The target was a bacterial protein of the glyoxalase/bleomycin resistance protein/dioxygenase superfamily.

Target sequence: MRPPTIVQATPRSGSSSGAQVSYHGLHRGSARSRVTGGAGWDDGGMNEEVIPILRVADAATAVEWYERLGFAAQWEHRFEPGLPAFVEVARGALKLFLSEHEGDARPDTLVYLRVRDLDAVAEAFGAQIEHADWGREIELRDPDGNRLRVGAPPA

Starting minibinder sequence: NSEREREVARIAKDMRKMIKALEDFVSGAPGAKEFTAEELMAILKRSLSYARRLPKSKEVLKLAARIFALVAKALGITIYQLYLKLKASQ

Co-folded model of the target and the binder:
Amino acid sequence: MRPPTIVQATPRSGSSSGAQVSYHGLHRGSARSRVTGGAGWDDGGMNEEVIPILRVADAATAVEWYERLGFAAQWEHRFEPGLPAFVEVARGALKLFLSEHEGDARPDTLVYLRVRDLDAVAEAFGAQIEHADWGREIELRDPDGNRLRVGAPPA
Amino acid sequence: NSEREREVARIAKDMRKMIKALEDFVSGAPGAKEFTAEELMAILKRSLSYARRLPKSKEVLKLAARIFALVAKALGITIYQLYLKLKASQ
Repeated sequence: MRPPTIVQATPRSGSSSGAQVSYHGLHRGSARSRVTGGAGWDDGGMNEEVIPILRVADAATAVEWYERLGFAAQWEHRFEPGLPAFVEVARGALKLFLSEHEGDARPDTLVYLRVRDLDAVAEAFGAQIEHADWGREIELRDPDGNRLRVGAPPA
Repeated sequence: NSEREREVARIAKDMRKMIKALEDFVSGAPGAKEFTAEELMAILKRSLSYARRLPKSKEVLKLAARIFALVAKALGITIYQLYLKLKASQ
């Protein structure tokens, strides 16, 4: 069990409507912004993303493992047979890059994934769910030693 | 055949020269050749062409993979960004 996260909050009493400074809530009435000059991406409502890049020895083996976690390969880039691959896998909005390239991602990376179906994932891996006040989680290791903590809110 | 073997040897020698020059540039070695982005991309494209022509040569493939990594480092970009750069130039 990891230590609990201590958050010191000082709520302002009655003087604001709270989350009114939320970036996305108050400006949704205007036309969607467009990125002019950009190539290759549909920008008709693009969400910003963080996509971890994980080092893998063999992309095909890694993709098979991540499929058990509910990911599906979206594309693979290998310029010629025998050269290192670079792959995107996705599980809904969750995306990871898997890289065989030296000098790219470092091995033994830790990623936290928040999911809705933790029970199904835990069953698929034979993993015991750890329970805490702030949530439930398991930790998995992929074939290359990367660590995936997969969590959900309390039952 | 021996003609194929001579071709592999010649190509590997050329690729090792590229690797040495790129390593010196990336490491900041005194007197290292400077490269423009255009020159770096040309080196990479040539090494990919060698890999395409000789897909069963483990030596050529290993050298091409090394050149790929060095060019990305020399450009100061990620492997994914280098991929996008190559795709845009096709």

All structures and effects described here were predicted computationally, and none was measured in an experiment.

## Design 1: A12S

A12S left predicted binding unchanged relative to the starting sequence, which remained the parent, the best design so far and the basis for the next substitution. Neither alanine nor serine at this position in binder helix 1 made a lasting contact with the target, so the added hydroxyl had no evident partner there.

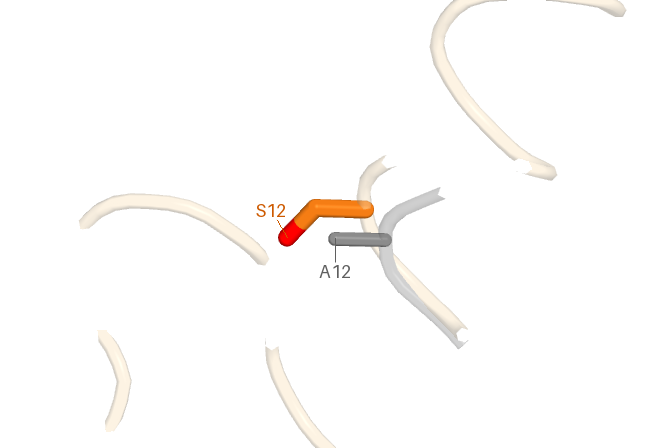
A12S on the binder, with the old side chain gray and the new one orange; target residues, blue in other close-ups, are too distant to appear. Only one of the repeated predictions is pictured each time, with dashes for its possible hydrogen bonds; some don't hold up in repeat predictions, and the text doesn't count them.

## Design 2: L61E

With L61E, predicted binding was reduced, and the substitution was dropped. In the parent, L61 in binder helix 3 lay against target loop residues G82 and L83, whereas the variant could not be placed reliably. Those residues offer no positive charge, so a carboxylate beside them probably lost water without gaining a partner.

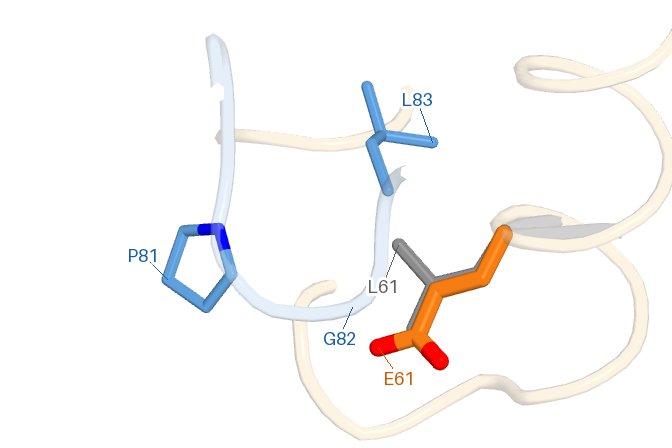
L61E superimposed on the parent's pose, beside target P81, G82 and L83.

## Design 3: L86W

The modelled interface improved greatly with L86W, and this design became the parent. Both leucine and tryptophan at this helix 4 position contacted target F79, but the indole offers a broader surface to the phenyl ring, which may explain the gain. The binder also shifted: its F68 exchanged contact with target H101 for target L83, and its I79 gained a backbone hydrogen bond to target D104.

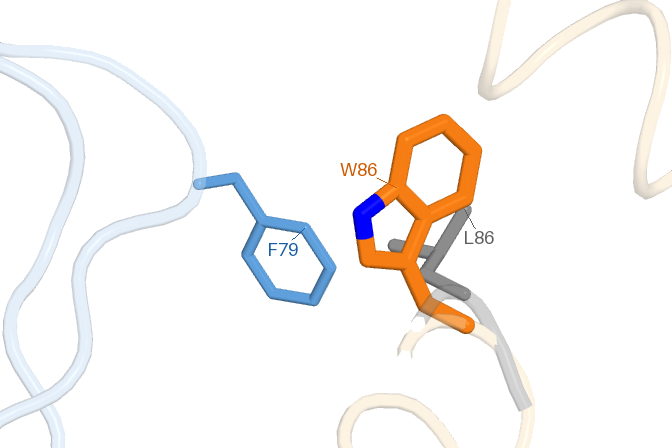
L86W and target F79, with the previous binder superimposed on the new pose.

## Design 4: Y80V

Y80V sharply reduced predicted binding and was not kept. Binder Y80, in helix 4, had rested against W75, F86 and F97, aromatic residues on the target's strands. No dependable binding position was found for the variant, plausibly because valine is too short to span the surface that the tyrosine ring covered.

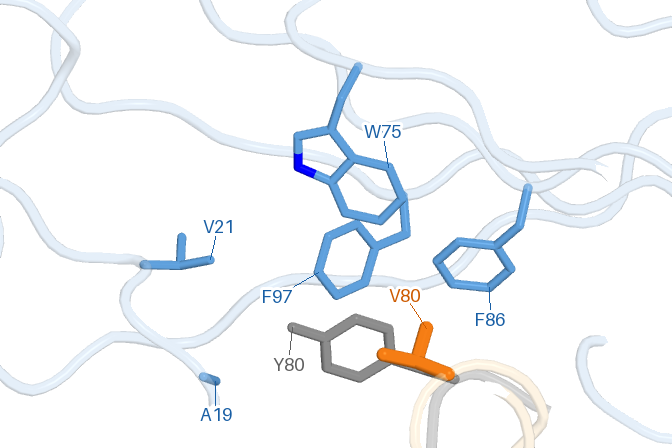
Y80V on the parent's pose, with target A19, V21, W75, F86 and F97.

## Design 5: I79Q

The modelled interface deteriorated severely with I79Q, so the parent was retained. Binder I79, in helix 4, had contacted target H101 and D104 and formed a backbone hydrogen bond to the latter. The variant's placement was uncertain. Glutamine has the same backbone groups, which suggests that the loss came from replacing a compact hydrophobic side chain with a flexible polar one.

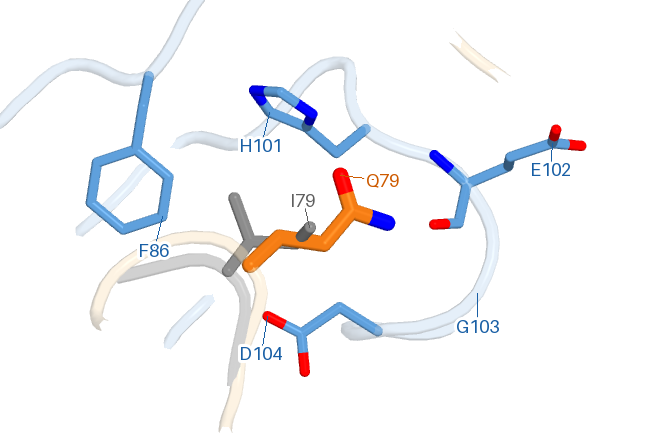
I79Q on the parent's pose, with target F86 and the loop from H101 to D104.

## Design 6: Y83I

Predicted binding was improved by Y83I, which joined L86W in the parent. Tyrosine at this helix 4 position had lain against target W75 and H77. After a shift in the pose, isoleucine kept the contact with target H77 and met target F79 and F86 in place of W75. The smaller, branched side chain may have fitted better between the phenylalanines.

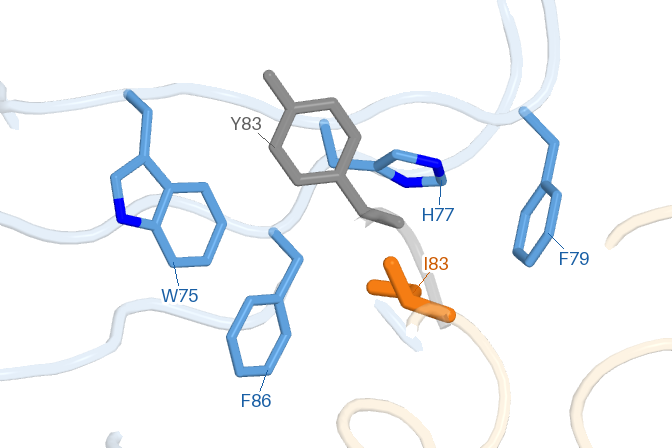
Y83I among target W75, H77, F79 and F86.

## Design 7: I79Y

I79Y reduced predicted binding and was set aside. Like the isoleucine, binder Y79 touched target H101 and D104; in a shifted pose it also reached target F79 and F86 and made a backbone hydrogen bond to D104. These added contacts did not explain the loss, although the bulky ring may have forced a less favorable seating of the helix.

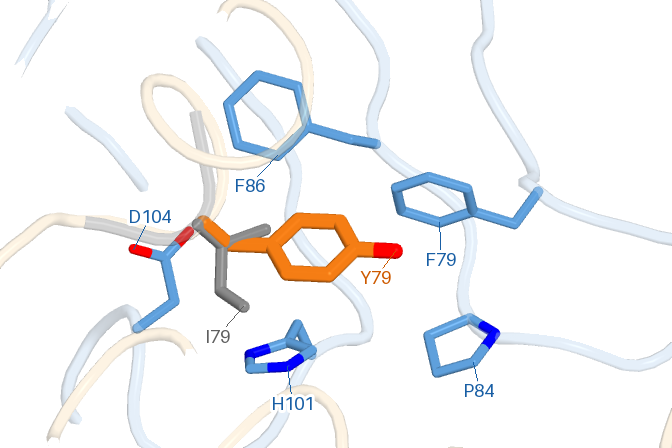
I79Y with target F79, P84, F86, H101 and D104, the previous binder overlaid on the new pose.

## Design 8: F68A

With F68A, the modelled interface improved, and the parent became F68A/Y83I/L86W. Binder F68, in helix 3, had contacted target F79 and L83, while alanine made no persistent contact. However, the binder moved, bringing its L48 and A51 against target E80 and its A64 against target L83. Removing the ring probably let helices 2 and 3 settle more closely on this target loop.

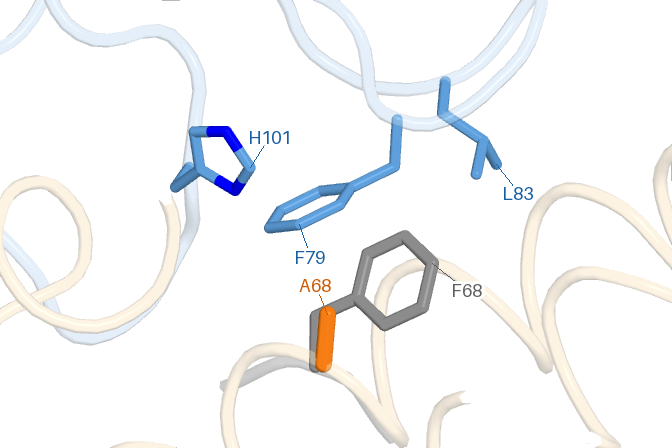
F68A near target F79, L83 and H101.

## Design 9: A88L

Predicted binding was unchanged by A88L, which was not carried forward. Although the pose shifted, neither residue at this position near the end of binder helix 4 engaged the target consistently, so the extra hydrophobic surface apparently went unused.

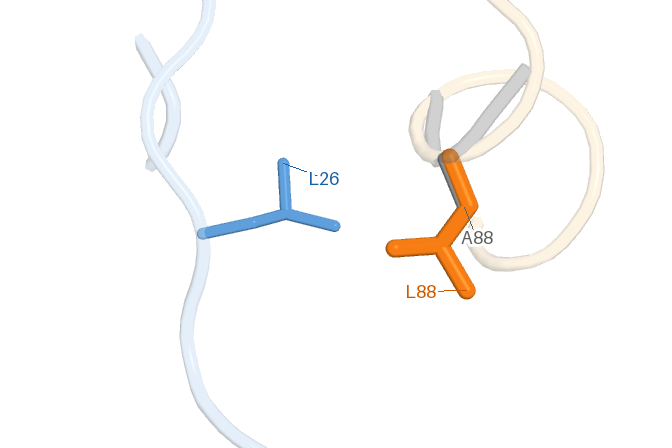
A88L and target L26, with the previous binder overlaid on the new pose.

## Design 10: L82Q

L82Q caused the modelled interface to deteriorate markedly and was discarded. In the parent, L82 in binder helix 4 sat against target F79, as did binder L48, I83 and W86. The variant had no well-defined placement. A polar amide was probably a poor replacement for leucine in this hydrophobic enclosure around the target's ring.

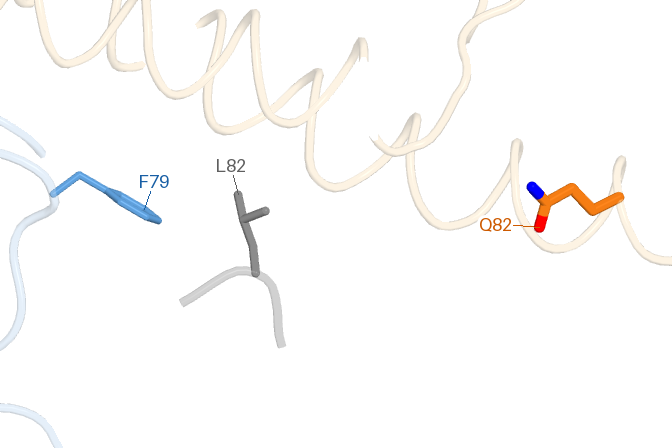
L82Q superimposed on the parent's pose, next to target F79.

## Design 11: A69R

A69R made no appreciable difference to predicted binding, and the parent kept alanine. Both residues at this position in binder helix 3 touched target E102. The pose shifted, but arginine formed no salt bridge with the glutamate, suggesting that proximity of opposite charges was not enough to help.

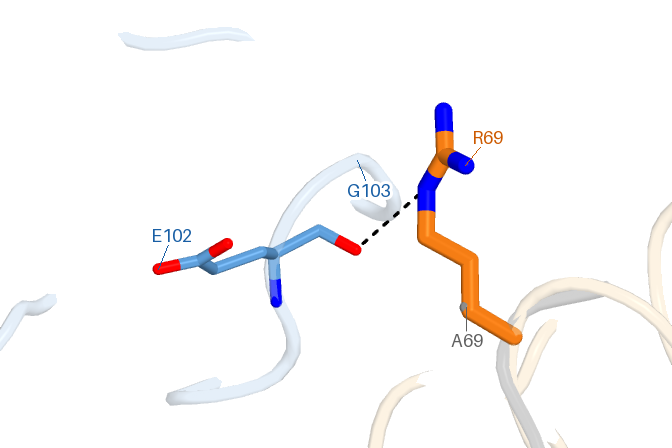
A69R beside target E102 and G103, with the previous binder overlaid on the new pose.

## Design 12: R52K

With R52K, predicted binding held steady, and the parent stayed as it was. Lysine in binder helix 2 preserved the contact with target E80 but lost the salt bridge that arginine had made. In the shifted pose, binder L84 gained a contact with target I6. Either the salt bridge contributed little or the rearrangement offset its loss.

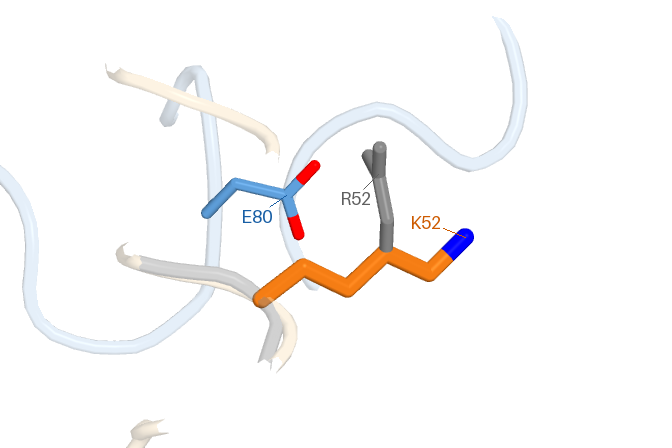
R52K and target E80, with the previous binder superimposed on the new pose.

## Design 13: L84M

The modelled interface neither improved nor deteriorated with L84M, which was not adopted. Binder L84, in helix 4, had touched target M1; the pose moved and the new methionine found no regular partner. Chain ends are often mobile, so a contact with the target's first residue may have been worth little.

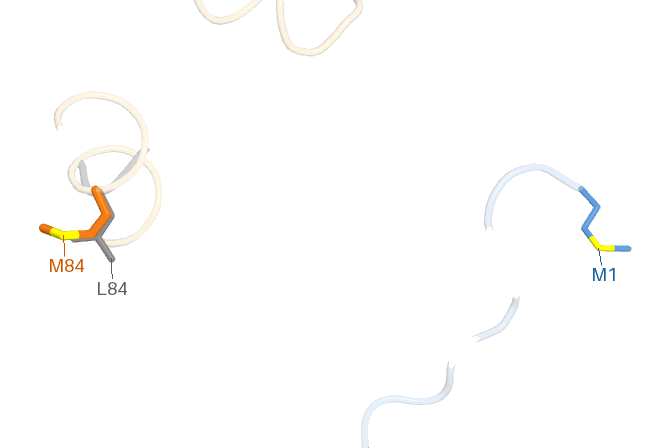
L84M near target M1.

## Design 14: R46K

R46K left predicted binding essentially unchanged and did not enter the parent. The substitution conserved the positive charge in binder helix 2, and despite a shift in the pose, neither side chain maintained contact with the target.

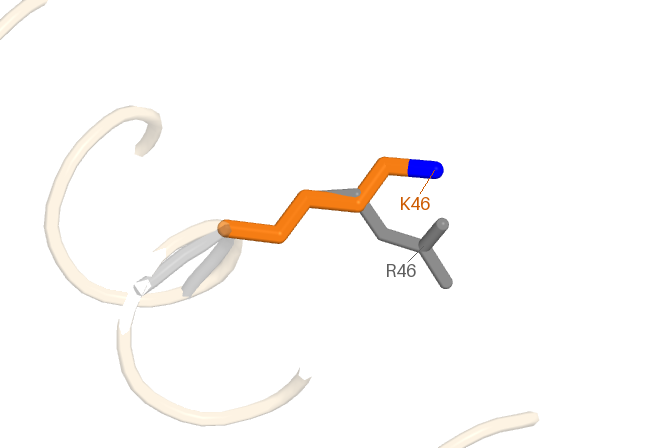
R46K, with the previous binder overlaid on the new pose and no target residue near enough to show.

## Design 15: L84I

Predicted binding stayed about level with L84I, so leucine was retained. As with methionine, the pose shifted and binder position 84 lost its contact with target M1. That both replacements were tolerated supported the view that this contact was dispensable.

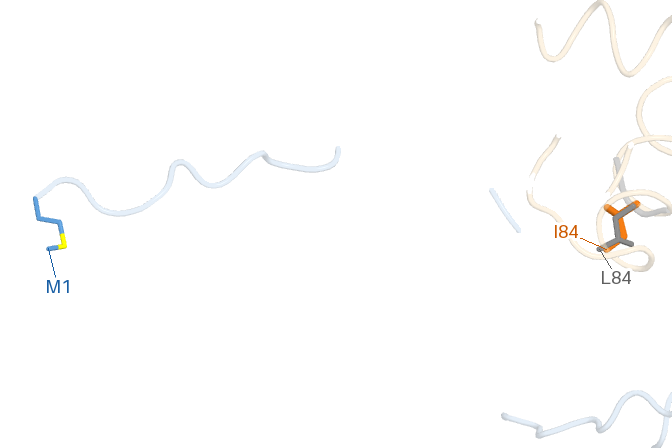
L84I near target M1.

## Design 16: L61A

After L61A, predicted binding was unchanged, and the parent was kept. In a shifted pose, the binder's alanine only grazed target G82 and L83, against which leucine had rested. Since shortening the side chain was tolerated, the earlier loss with L61E more likely reflected charge than missing leucine contacts, although the two designs had different parents.

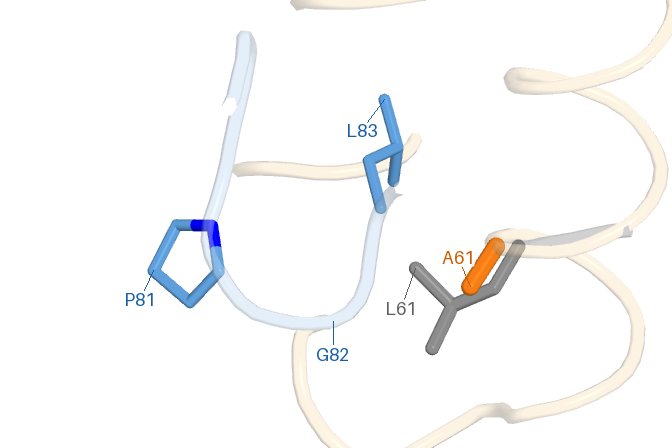
L61A beside target P81, G82 and L83.

## Design 17: Y80G

The modelled interface deteriorated with Y80G, and the substitution was rejected. The binder moved, and its glycine only brushed target F86, where tyrosine had covered target W75, F86 and F97. Together with Y80V, this pointed to a need for a large side chain on the aromatic patch. Glycine may also have destabilized helix 4.

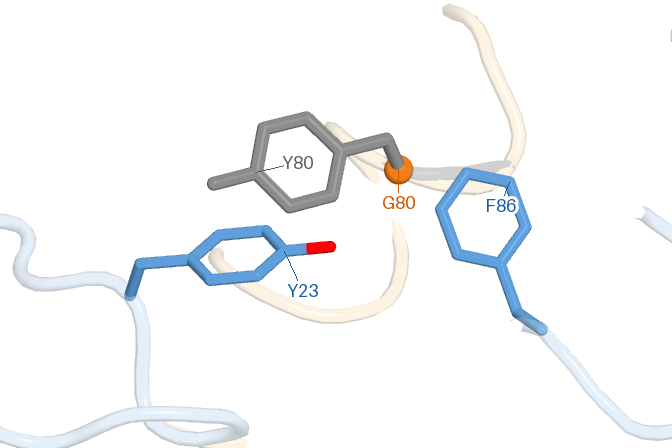
Y80G with target Y23 and F86, the previous binder overlaid on the new pose.

## Design 18: K87M

K87M left predicted binding about the same and was not retained. Lysine in binder helix 4 had lain against target P4, whereas methionine, in a shifted pose, made only glancing contact with target H77. Neither the charge nor the proline contact appeared essential.

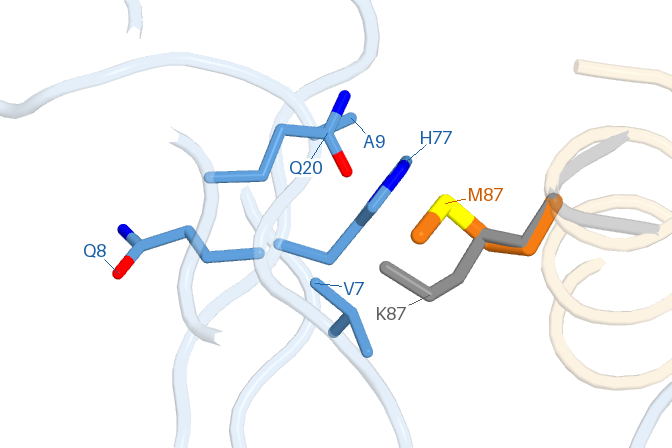
K87M with target V7, Q8, A9, Q20 and H77, the previous binder overlaid on the new pose.

## Final design and target preferences

The best design overall was design 8, F68A/Y83I/L86W. Its predicted binding was greatly improved over the start, and its interface was modelled with confidence.

Final sequence: NSEREREVARIAKDMRKMIKALEDFVSGAPGAKEFTAEELMAILKRSLSYARRLPKSKEVLKLAARIAALVAKALGITIYQLILKWKASQ

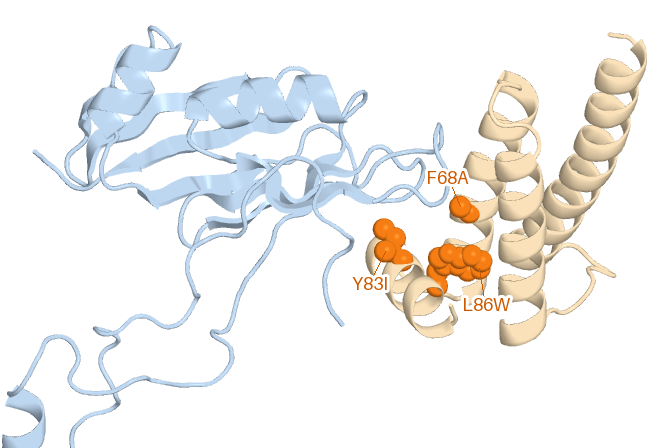
The final complex, with the target pale blue, the binder pale orange and the F68A/Y83I/L86W side chains as orange spheres.

The predictions favored a hydrophobic face on binder helix 4, matched in shape to the target's aromatic residues. Target F79 was best served by binder L82, the compact I83 and the broad ring of W86. The target's W75, F86 and F97 patch favored a large side chain, here tyrosine, at binder position 80, while target H101 and D104 were best met by isoleucine at binder position 79. In binder helix 3, a small residue at position 68 was preferred, apparently allowing a closer approach to target E80 and L83.

The predictions argued against polar glutamine at binder positions 79 and 82, small residues at 80, a negative charge at 61, and the bulky rings tried at 68, 79 and 83. The substitutions tried at binder positions 12, 46, 52, 69, 84, 87 and 88 made little difference. Overall, predicted binding appeared to depend more on well-fitted hydrophobic side chains than on accumulating contacts or adjusting the charged residues near target E80 and E102.